# Fitting a minibinder to a ChrR-like cupin

The target was a ChrR-like cupin domain-containing protein from Actinomycetes: MGQLPEDSAATEHIDLADIPFAELHRPWGTTYMKLISVSLVTNTFVNIIKWPAGIQLARHHHTGTVHAYTMDGAWRYLEYDWVARAGSYVHEPPGTNHTLHVDEDTTAMFITQGAFIYFDDNDNITAYSDAGTILGDVERALQAQGLALPAGVVKDRPGVC

The starting design was a 63-residue minibinder: MKLTKKEQADLYAYQLGRLIRERYAENGMEPETLEIEQEVDEDGDILVSVYVDGYHLATLRVR

Structure prediction before any mutation:
Amino acid sequence: MGQLPEDSAATEHIDLADIPFAELHRPWGTTYMKLISVSLVTNTFVNIIKWPAGIQLARHHHTGTVHAYTMDGAWRYLEYDWVARAGSYVHEPPGTNHTLHVDEDTTAMFITQGAFIYFDDNDNITAYSDAGTILGDVERALQAQGLALPAGVVKDRPGVC
Amino acid sequence: MKLTKKEQADLYAYQLGRLIRERYAENGMEPETLEIEQEVDEDGDILVSVYVDGYHLATLRVR
């Protein structure tokens, strides 16, 4: 058995019960986000989101890939005929566009690489989110709640070391 | 009154640059570089790509 390469990365474990839900006040309403993993170097993050029924996000574009698993509830993209319910898996290849609507109080896990780019009805860009902005939003929300993001959630940072 | 593809790409590059700088500054993230590059692909689409400190963040395709 040979030695591992000098630059081998370490496997990490986090108990999800140790990660608090951040209460985020968005233009579309209050949502709750458990931020599980953030890589700023790869622009990737993993979270669990809780949406109250009736939430609808503005139309947006994903520059990267999204994987979504619905744990409970019902949500849809207005552009499609399906409804995601408990047990549903949704895959978005790079370059999708959609308008997310929440039919029932929903809990879902998302693995997202890349950016969210939001558009108004005139196709002007009105908002931008990525792993870095999501991290900042969650940290500010948790601080206002008297809580902190546990060690190990942020995996790396550009230009550190 | 539609923008040309190039005009649309220029507008998106400006809008992205402004929004990214604002959002990163708000979060205490001050990158050393922010580069927004445009490239025309084989199909004539314009790719608007964003890099922060040399790391690719996003590419938006203008058709």

The binder's first helix lay along target residues 123–128 and reached a target helix bearing D137 and R140. Its third strand met target N43, H61, I117 and F119. Each step mutated the template, the best design so far, and was compared with it. All structures and effects described here came from computation, not from experiment.

## The third strand and first helix

Step 1, L60T, made the modelled interaction much weaker. The binder's leucine, on the third strand, had rested against target H61, I117 and F119. Threonine only grazed the site, and binder L16, L57 and A58 also lost contacts. A short, polar side chain probably could not fill this largely hydrophobic patch.

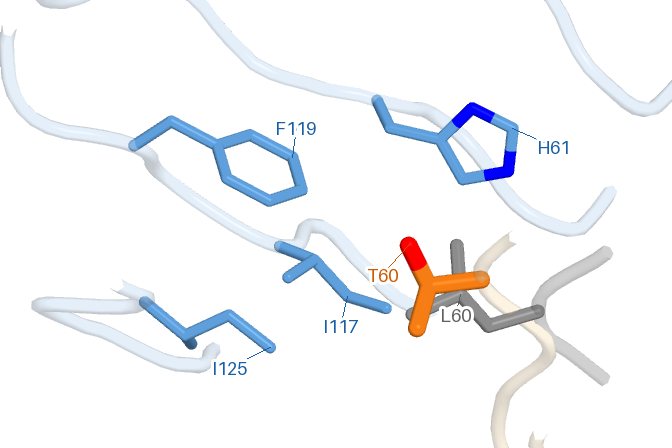
L60T beside target H61, I117, F119 and I125, with the old side chain gray, the new one orange and target residues blue. Dashes in these pictures mark polar contacts in a single prediction; a bond that most other predictions lack is treated as absent in the text.

Step 2 combined Q15E, L16R and E26D in the first helix, and predicted affinity was far lower. These positions had supplied hydrogen bonds to target N124 and I125, hydrophobic contact with target I117, I125 and Y128, and a salt bridge to target R140. The variant could not be placed reliably, so burial of the new arginine's charge is only a possible cause.

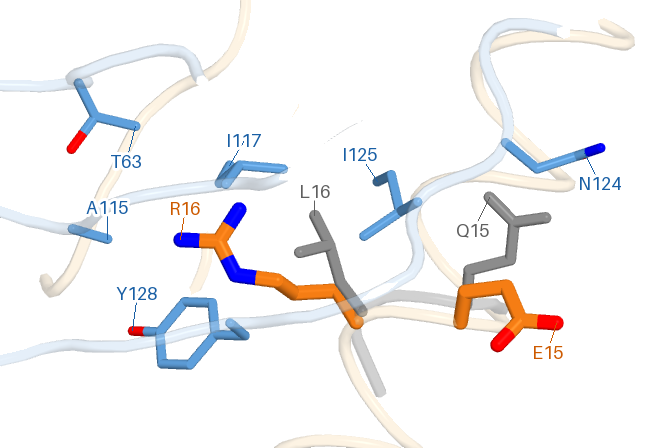
L16R and Q15E, overlaid on the earlier design's pose, near target I117, N124, I125 and Y128.

In step 3, N27K with A58S weakened the modelled interaction greatly. Binder N27, at the end of the helix, had lain against target G136 and hydrogen-bonded to target R140. Lysine, a poor partner for arginine, merely brushed target G132. Serine kept the alanine's contact with target T63, which points to the lysine without proving it responsible.

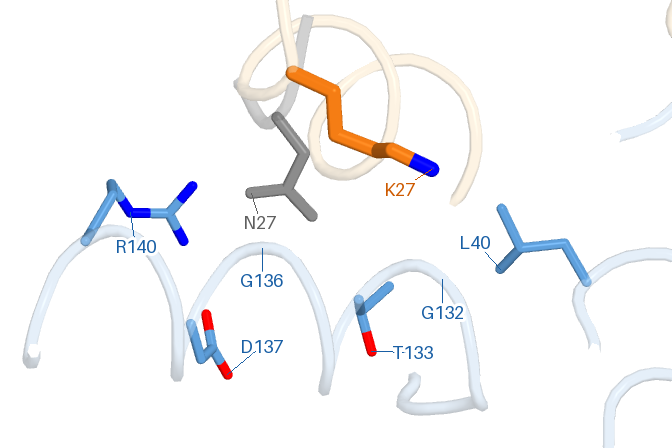
N27K with target G132, G136, D137 and R140.

Step 4 paired Q15R with L60I and gave a much lower predicted affinity. The binder lost both the glutamine that bonded to target N124 and I125 and the leucine that fitted against target I117 and F119. With no dependable binding pose, the effects could not be separated.

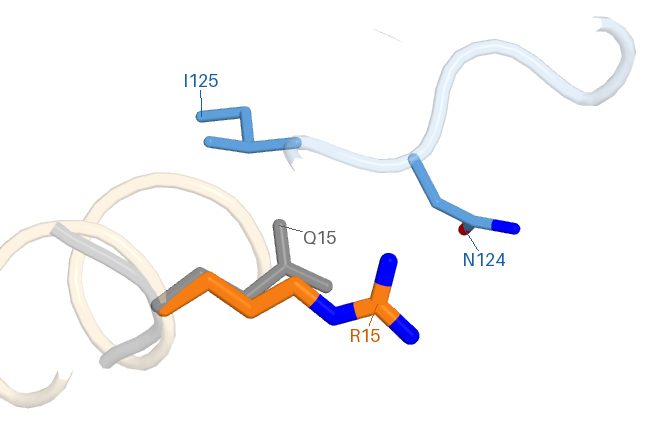
Q15R beside target N124 and I125.

Step 5 introduced L16Y, L57E and T59D, and the modelled interaction became far weaker. A bulky ring replaced the leucine facing target I117, I125 and Y128, while acidic groups entered the strand near target N43 and T63. Crowding or charge may have mattered, but the binder's position was too uncertain to tell.

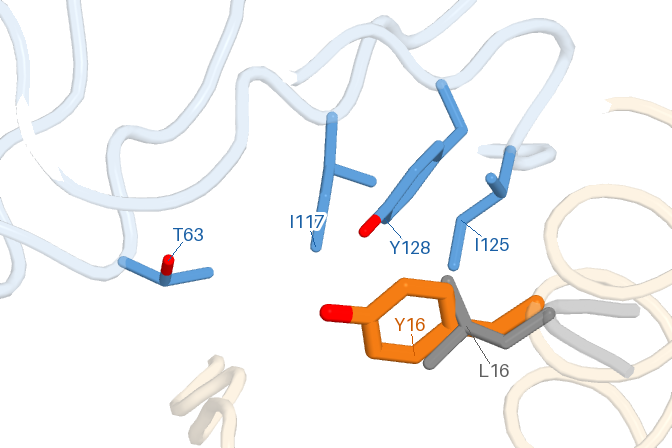
L16Y among target T63, I117, I125 and Y128.

With L57K in step 6, predicted affinity was higher. Like leucine, the binder's lysine lay against target N43 and hydrogen-bonded to it through the backbone, but it added a hydrogen bond to the backbone of target L40. A long carbon chain with a polar tip seemed to suit both roles. Elsewhere, binder D53 gained contact with target P158, while binder L60 left target H61. This variant became the template.

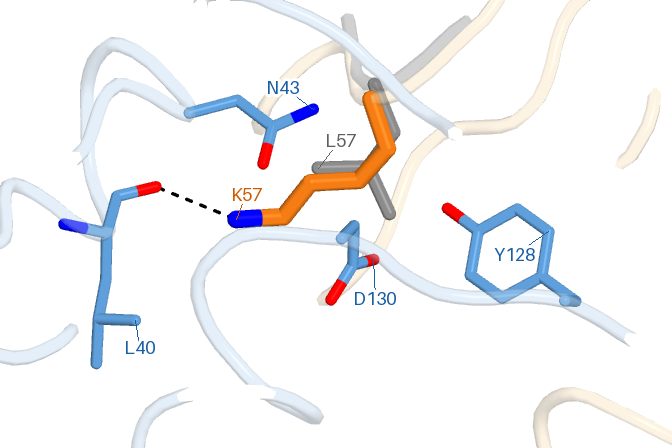
L57K with target L40, N43, Y128 and D130.

## The loop after the helix and the central contacts

Step 7, M29T, left the modelled interaction essentially unchanged. The methionine, in the binder loop after the helix, had touched target G132, whereas threonine made no lasting contact. That peripheral contact apparently contributed little. The template kept M29.

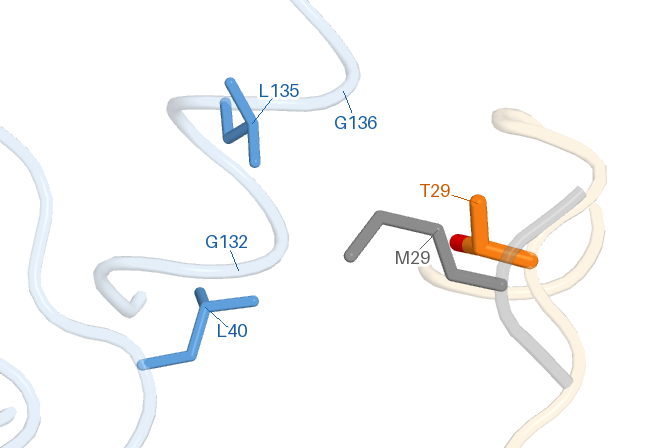
M29T near target L40, G132, L135 and G136.

Step 8 changed the third strand with K57T, T59S and L60I, leaving predicted affinity far lower. Threonine kept the backbone bond to target N43 but lost the lysine's other contacts, including the bond to target L40. Serine made only glancing contacts, and isoleucine touched target F119 but no longer I117. Shorter reach and altered branching may both have loosened the strand.

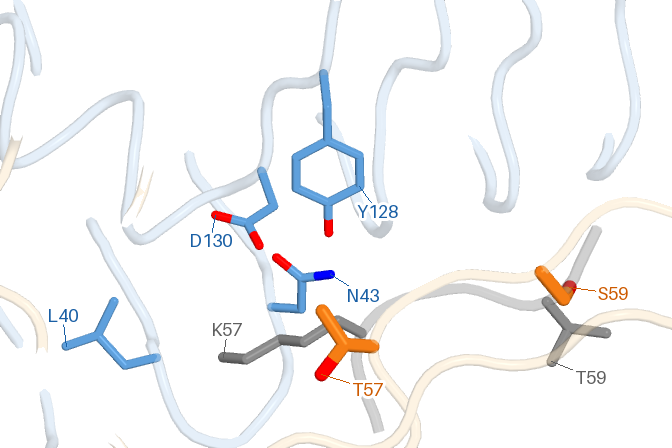
K57T and T59S, with target L40, N43, Y128 and D130.

L16W, in step 9, produced a much weaker modelled interaction. Leucine had contacted target I125 and Y128 in this template. Tryptophan met I117 and Y128 instead, and binder Q15 lost its close fit against I125. The large ring probably disturbed the seating of the helix, so hydrophobicity alone was not enough.

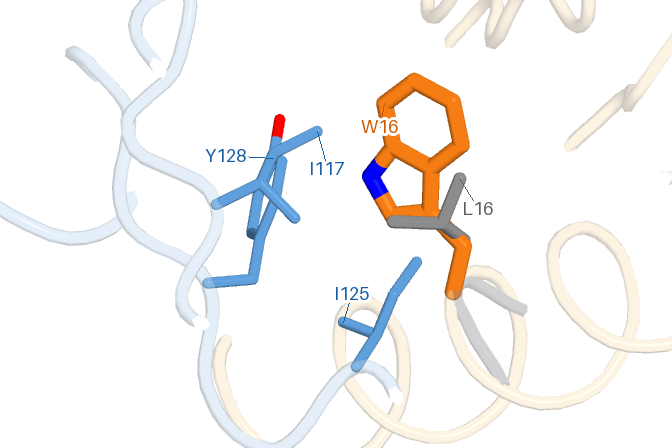
L16W against target I117, I125 and Y128.

Step 10 brought together Y12F, Y55L and K57Q, and predicted affinity dropped sharply. Phenylalanine still lay against target F119 and I125 but lacked the hydroxyl to bond with the backbone of target D123. Leucine preserved contact with target V41 and P158. Glutamine bonded to target N43 but not L40. The lost bonds to the target backbone were plausible causes, though neither was tested alone here.

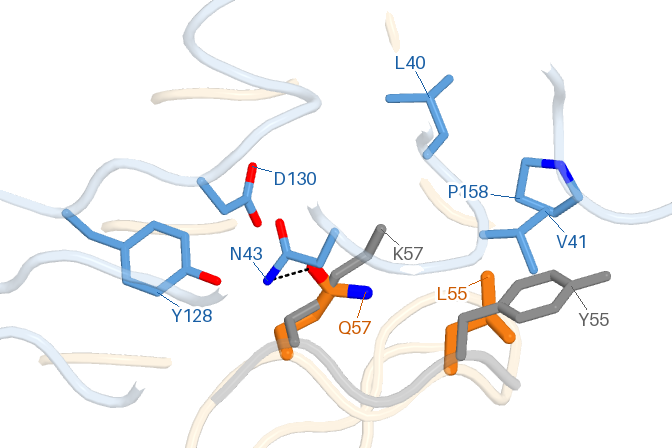
K57Q and Y55L with target L40, V41, N43 and P158.

In step 11, I20M weakened the modelled interaction. Both side chains reached from the helix to target Y128, but binder L16 lost its contact with that ring and binder D53 lost target P158. The longer, more flexible methionine may have disturbed its neighbours.

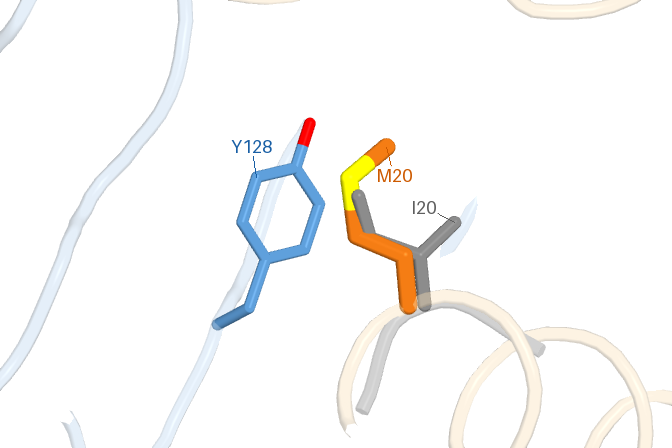
I20M beside target Y128.

Step 12, comprising Q15Y, M29A and D53Q, lowered predicted affinity. Tyrosine touched target I125 without the glutamine's hydrogen bonds to it and to N124, and binder Y12 lost its hold on target F119 and D123. Both loop replacements fell out of contact, with target G132 and P158 respectively. Since the former contact had seemed dispensable in step 7, the disruption around binder position 15 was a likelier cause.

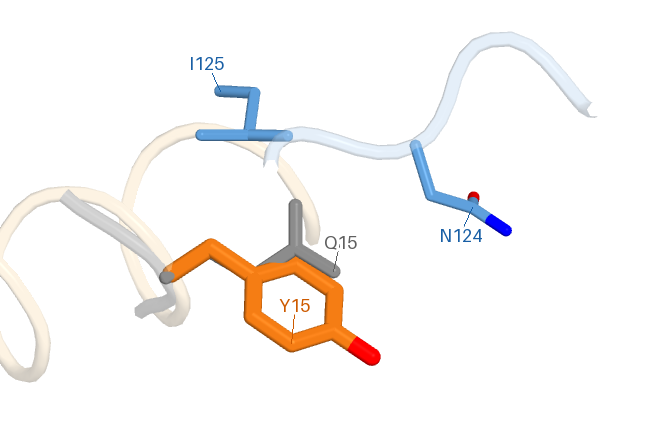
Q15Y beside target N124 and I125.

## The charged end of the helix

Step 13 joined I20V with Y24R, and the modelled interaction grew stronger. Valine maintained contact with target Y128 using a smaller side chain. Binder Y24 had hydrogen-bonded to target D130 and touched T133, whereas arginine formed a salt bridge with D130. That charge pairing was the likeliest source of the gain, although valine may have helped. Both mutations entered the template.

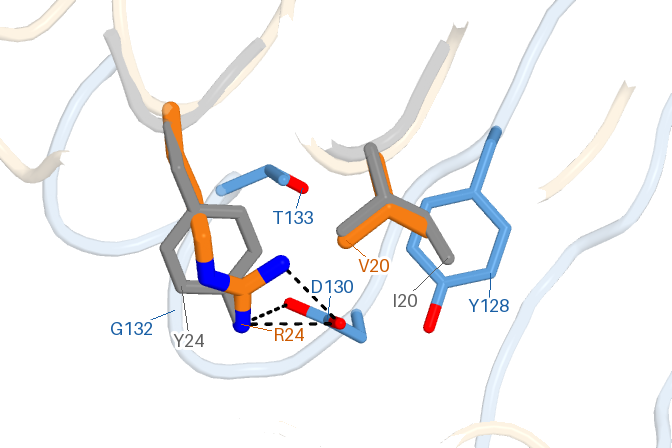
Y24R and I20V with target Y128, D130, G132 and T133.

After R23E, N27M and D53W in step 14, predicted affinity was much lower. Glutamate still touched target T133 but gave up the arginine's salt bridge to target D137. Methionine lost the asparagine's hydrogen bonds, which in this template reached both target D137 and R140. Neither tryptophan's contacts with target P158 and G159 nor removing a positive charge near target R26 and R140 was enough to compensate.

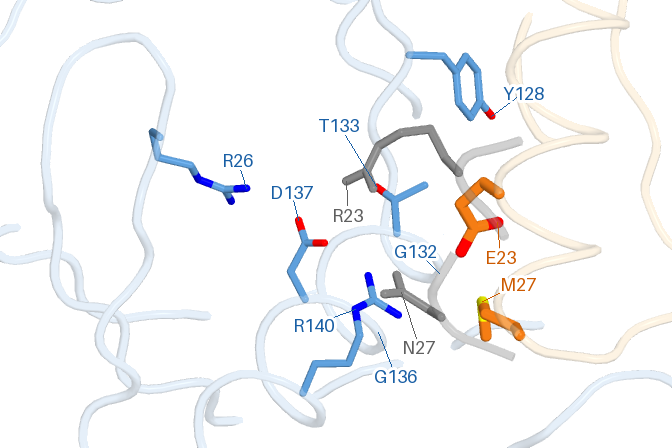
R23E and N27M with target R26, T133, D137 and R140.

Step 15 tested N27I with Y55S, and the modelled interaction was weaker. Isoleucine lay against target T133, G136 and R140, but its side chain could not hydrogen-bond. On the third strand, serine was too small to reproduce the tyrosine's contact with target V41 and P158, and binder K57 no longer rested on target N43. Either mutation could have been responsible.

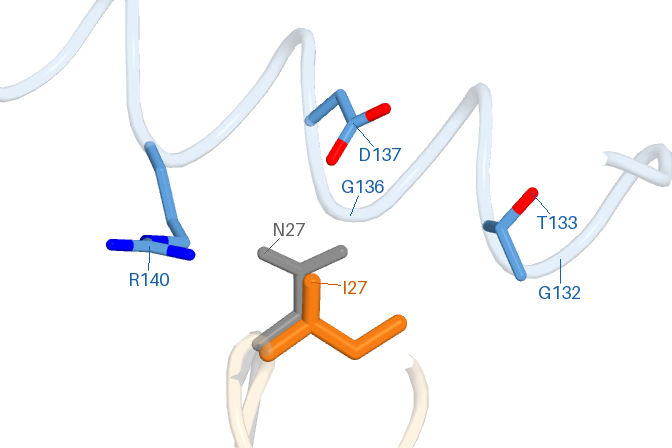
N27I with target T133, G136, D137 and R140.

## The margins and the helix face

Step 16 combined E30H, E35D and V48I, and predicted affinity rose. None of the original residues, in a binder loop and the first and second strands, had touched the target consistently. Histidine now skimmed target V160, the other replacements remained out of contact, and binder L60 regained target H61. These small shifts did not clearly explain the gain. All three mutations were carried forward.

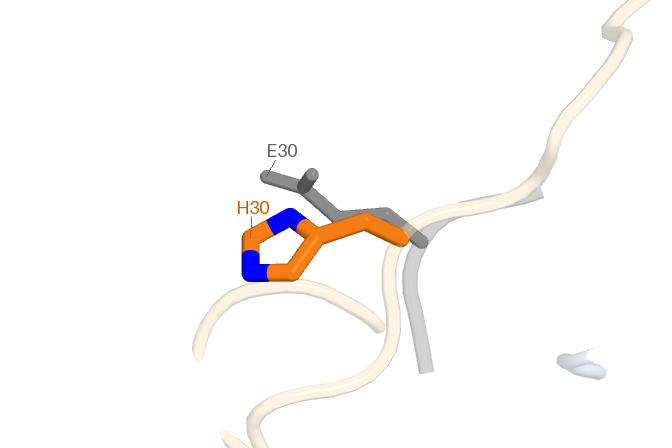
E30H, with no target residue close enough to be drawn.

Step 17, N27Y, made the modelled interaction far weaker. Tyrosine spread over target T133, G136, D137 and R140 and kept a hydrogen bond to D137, but lost the one to R140. Every replacement tried at this binder position lacked that bond, suggesting that the compact amide, able to donate and accept, mattered more than broad contact.

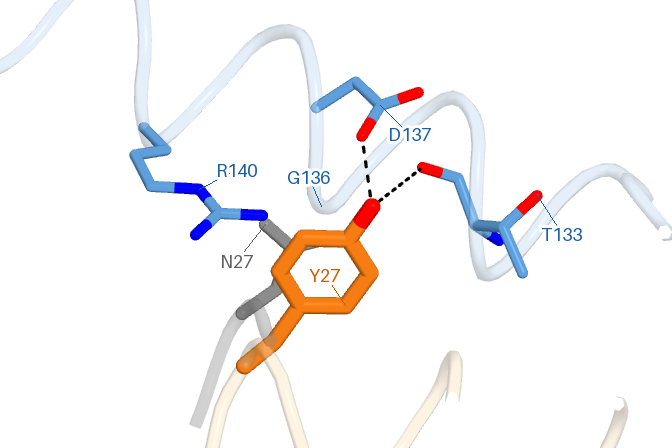
N27Y against target T133, G136, D137 and R140.

With L16V, L19H and A58L in step 18, predicted affinity fell steeply. Valine scarcely reached target I117, I125 and Y128. Histidine kept the leucine's contacts with target I125, T126 and A127 and added a bond to the I125 backbone. The new leucine pressed on target T63 and Y128, while binder Y55 and K57 lost contacts with target L40, V41 and N43. An underfilled helix position and a crowded strand may have acted together.

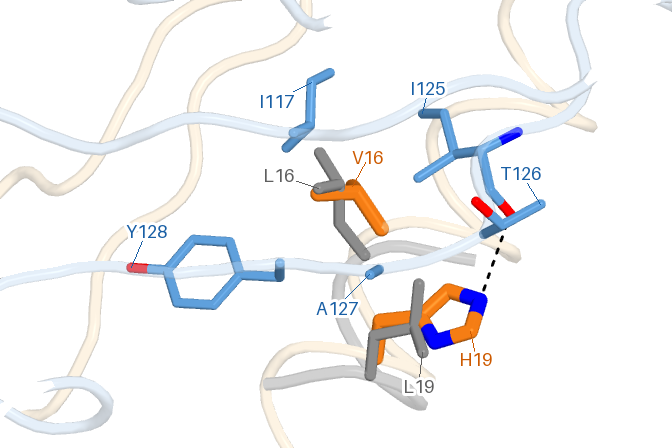
L19H and L16V with target I117, I125, T126, A127 and Y128.

In step 19, E32T gave a weaker modelled interaction. The glutamate, in a binder loop, had only brushed target V160, and threonine had no persistent contact. So small a difference did not explain the result.

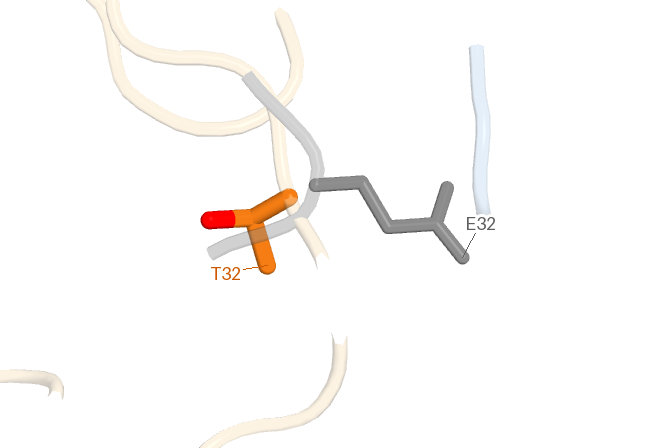
E32T, with no target residue near enough to be shown.

## What this target wants from a binder

The best design was the template from step 16, carrying I20V, Y24R, E30H, E35D, V48I and L57K. Its interface was confidently modelled, and its predicted affinity was far higher than that of the starting design.

Its sequence was: MKLTKKEQADLYAYQLGRLVRERRAENGMHPETLDIEQEVDEDGDILISVYVDGYHKATLRVR

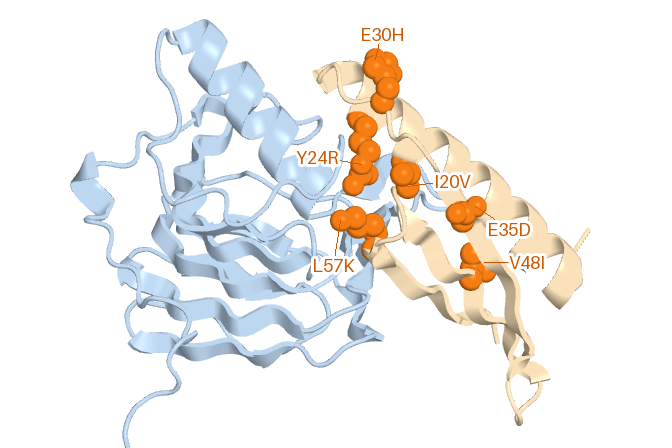
The final complex, with the target pale blue, the binder pale orange and side chains that differ from the start as orange spheres.

The predictions favored a closely fitted hydrophobic centre, with binder L16 and L60 covering target I117 and its neighbours H61, I125 and Y128. Tryptophan at 16 and threonine at 60 were each strongly disfavored. Binder position 20 suited valine or isoleucine against target Y128 better than methionine. Binder L19 along target residues 125–127 and Y55 against target V41 and P158 extended this surface, although neither was varied alone.

Around that centre, the predictions favored polar groups with specific partners: binder K57 for the backbone of target L40, R24 for target D130, and N27 for target D137 and R140. Variants that lost the bonds from binder Y12 and Q15 to target residues 123–125, or from binder R23 to target D137, also fared worse, though always alongside other mutations. At the rim, binder M29 tolerated threonine, whereas E32 did not. Overall, the models argued against adding bulk to the centre or trading a well-placed hydrogen bond for more surface contact.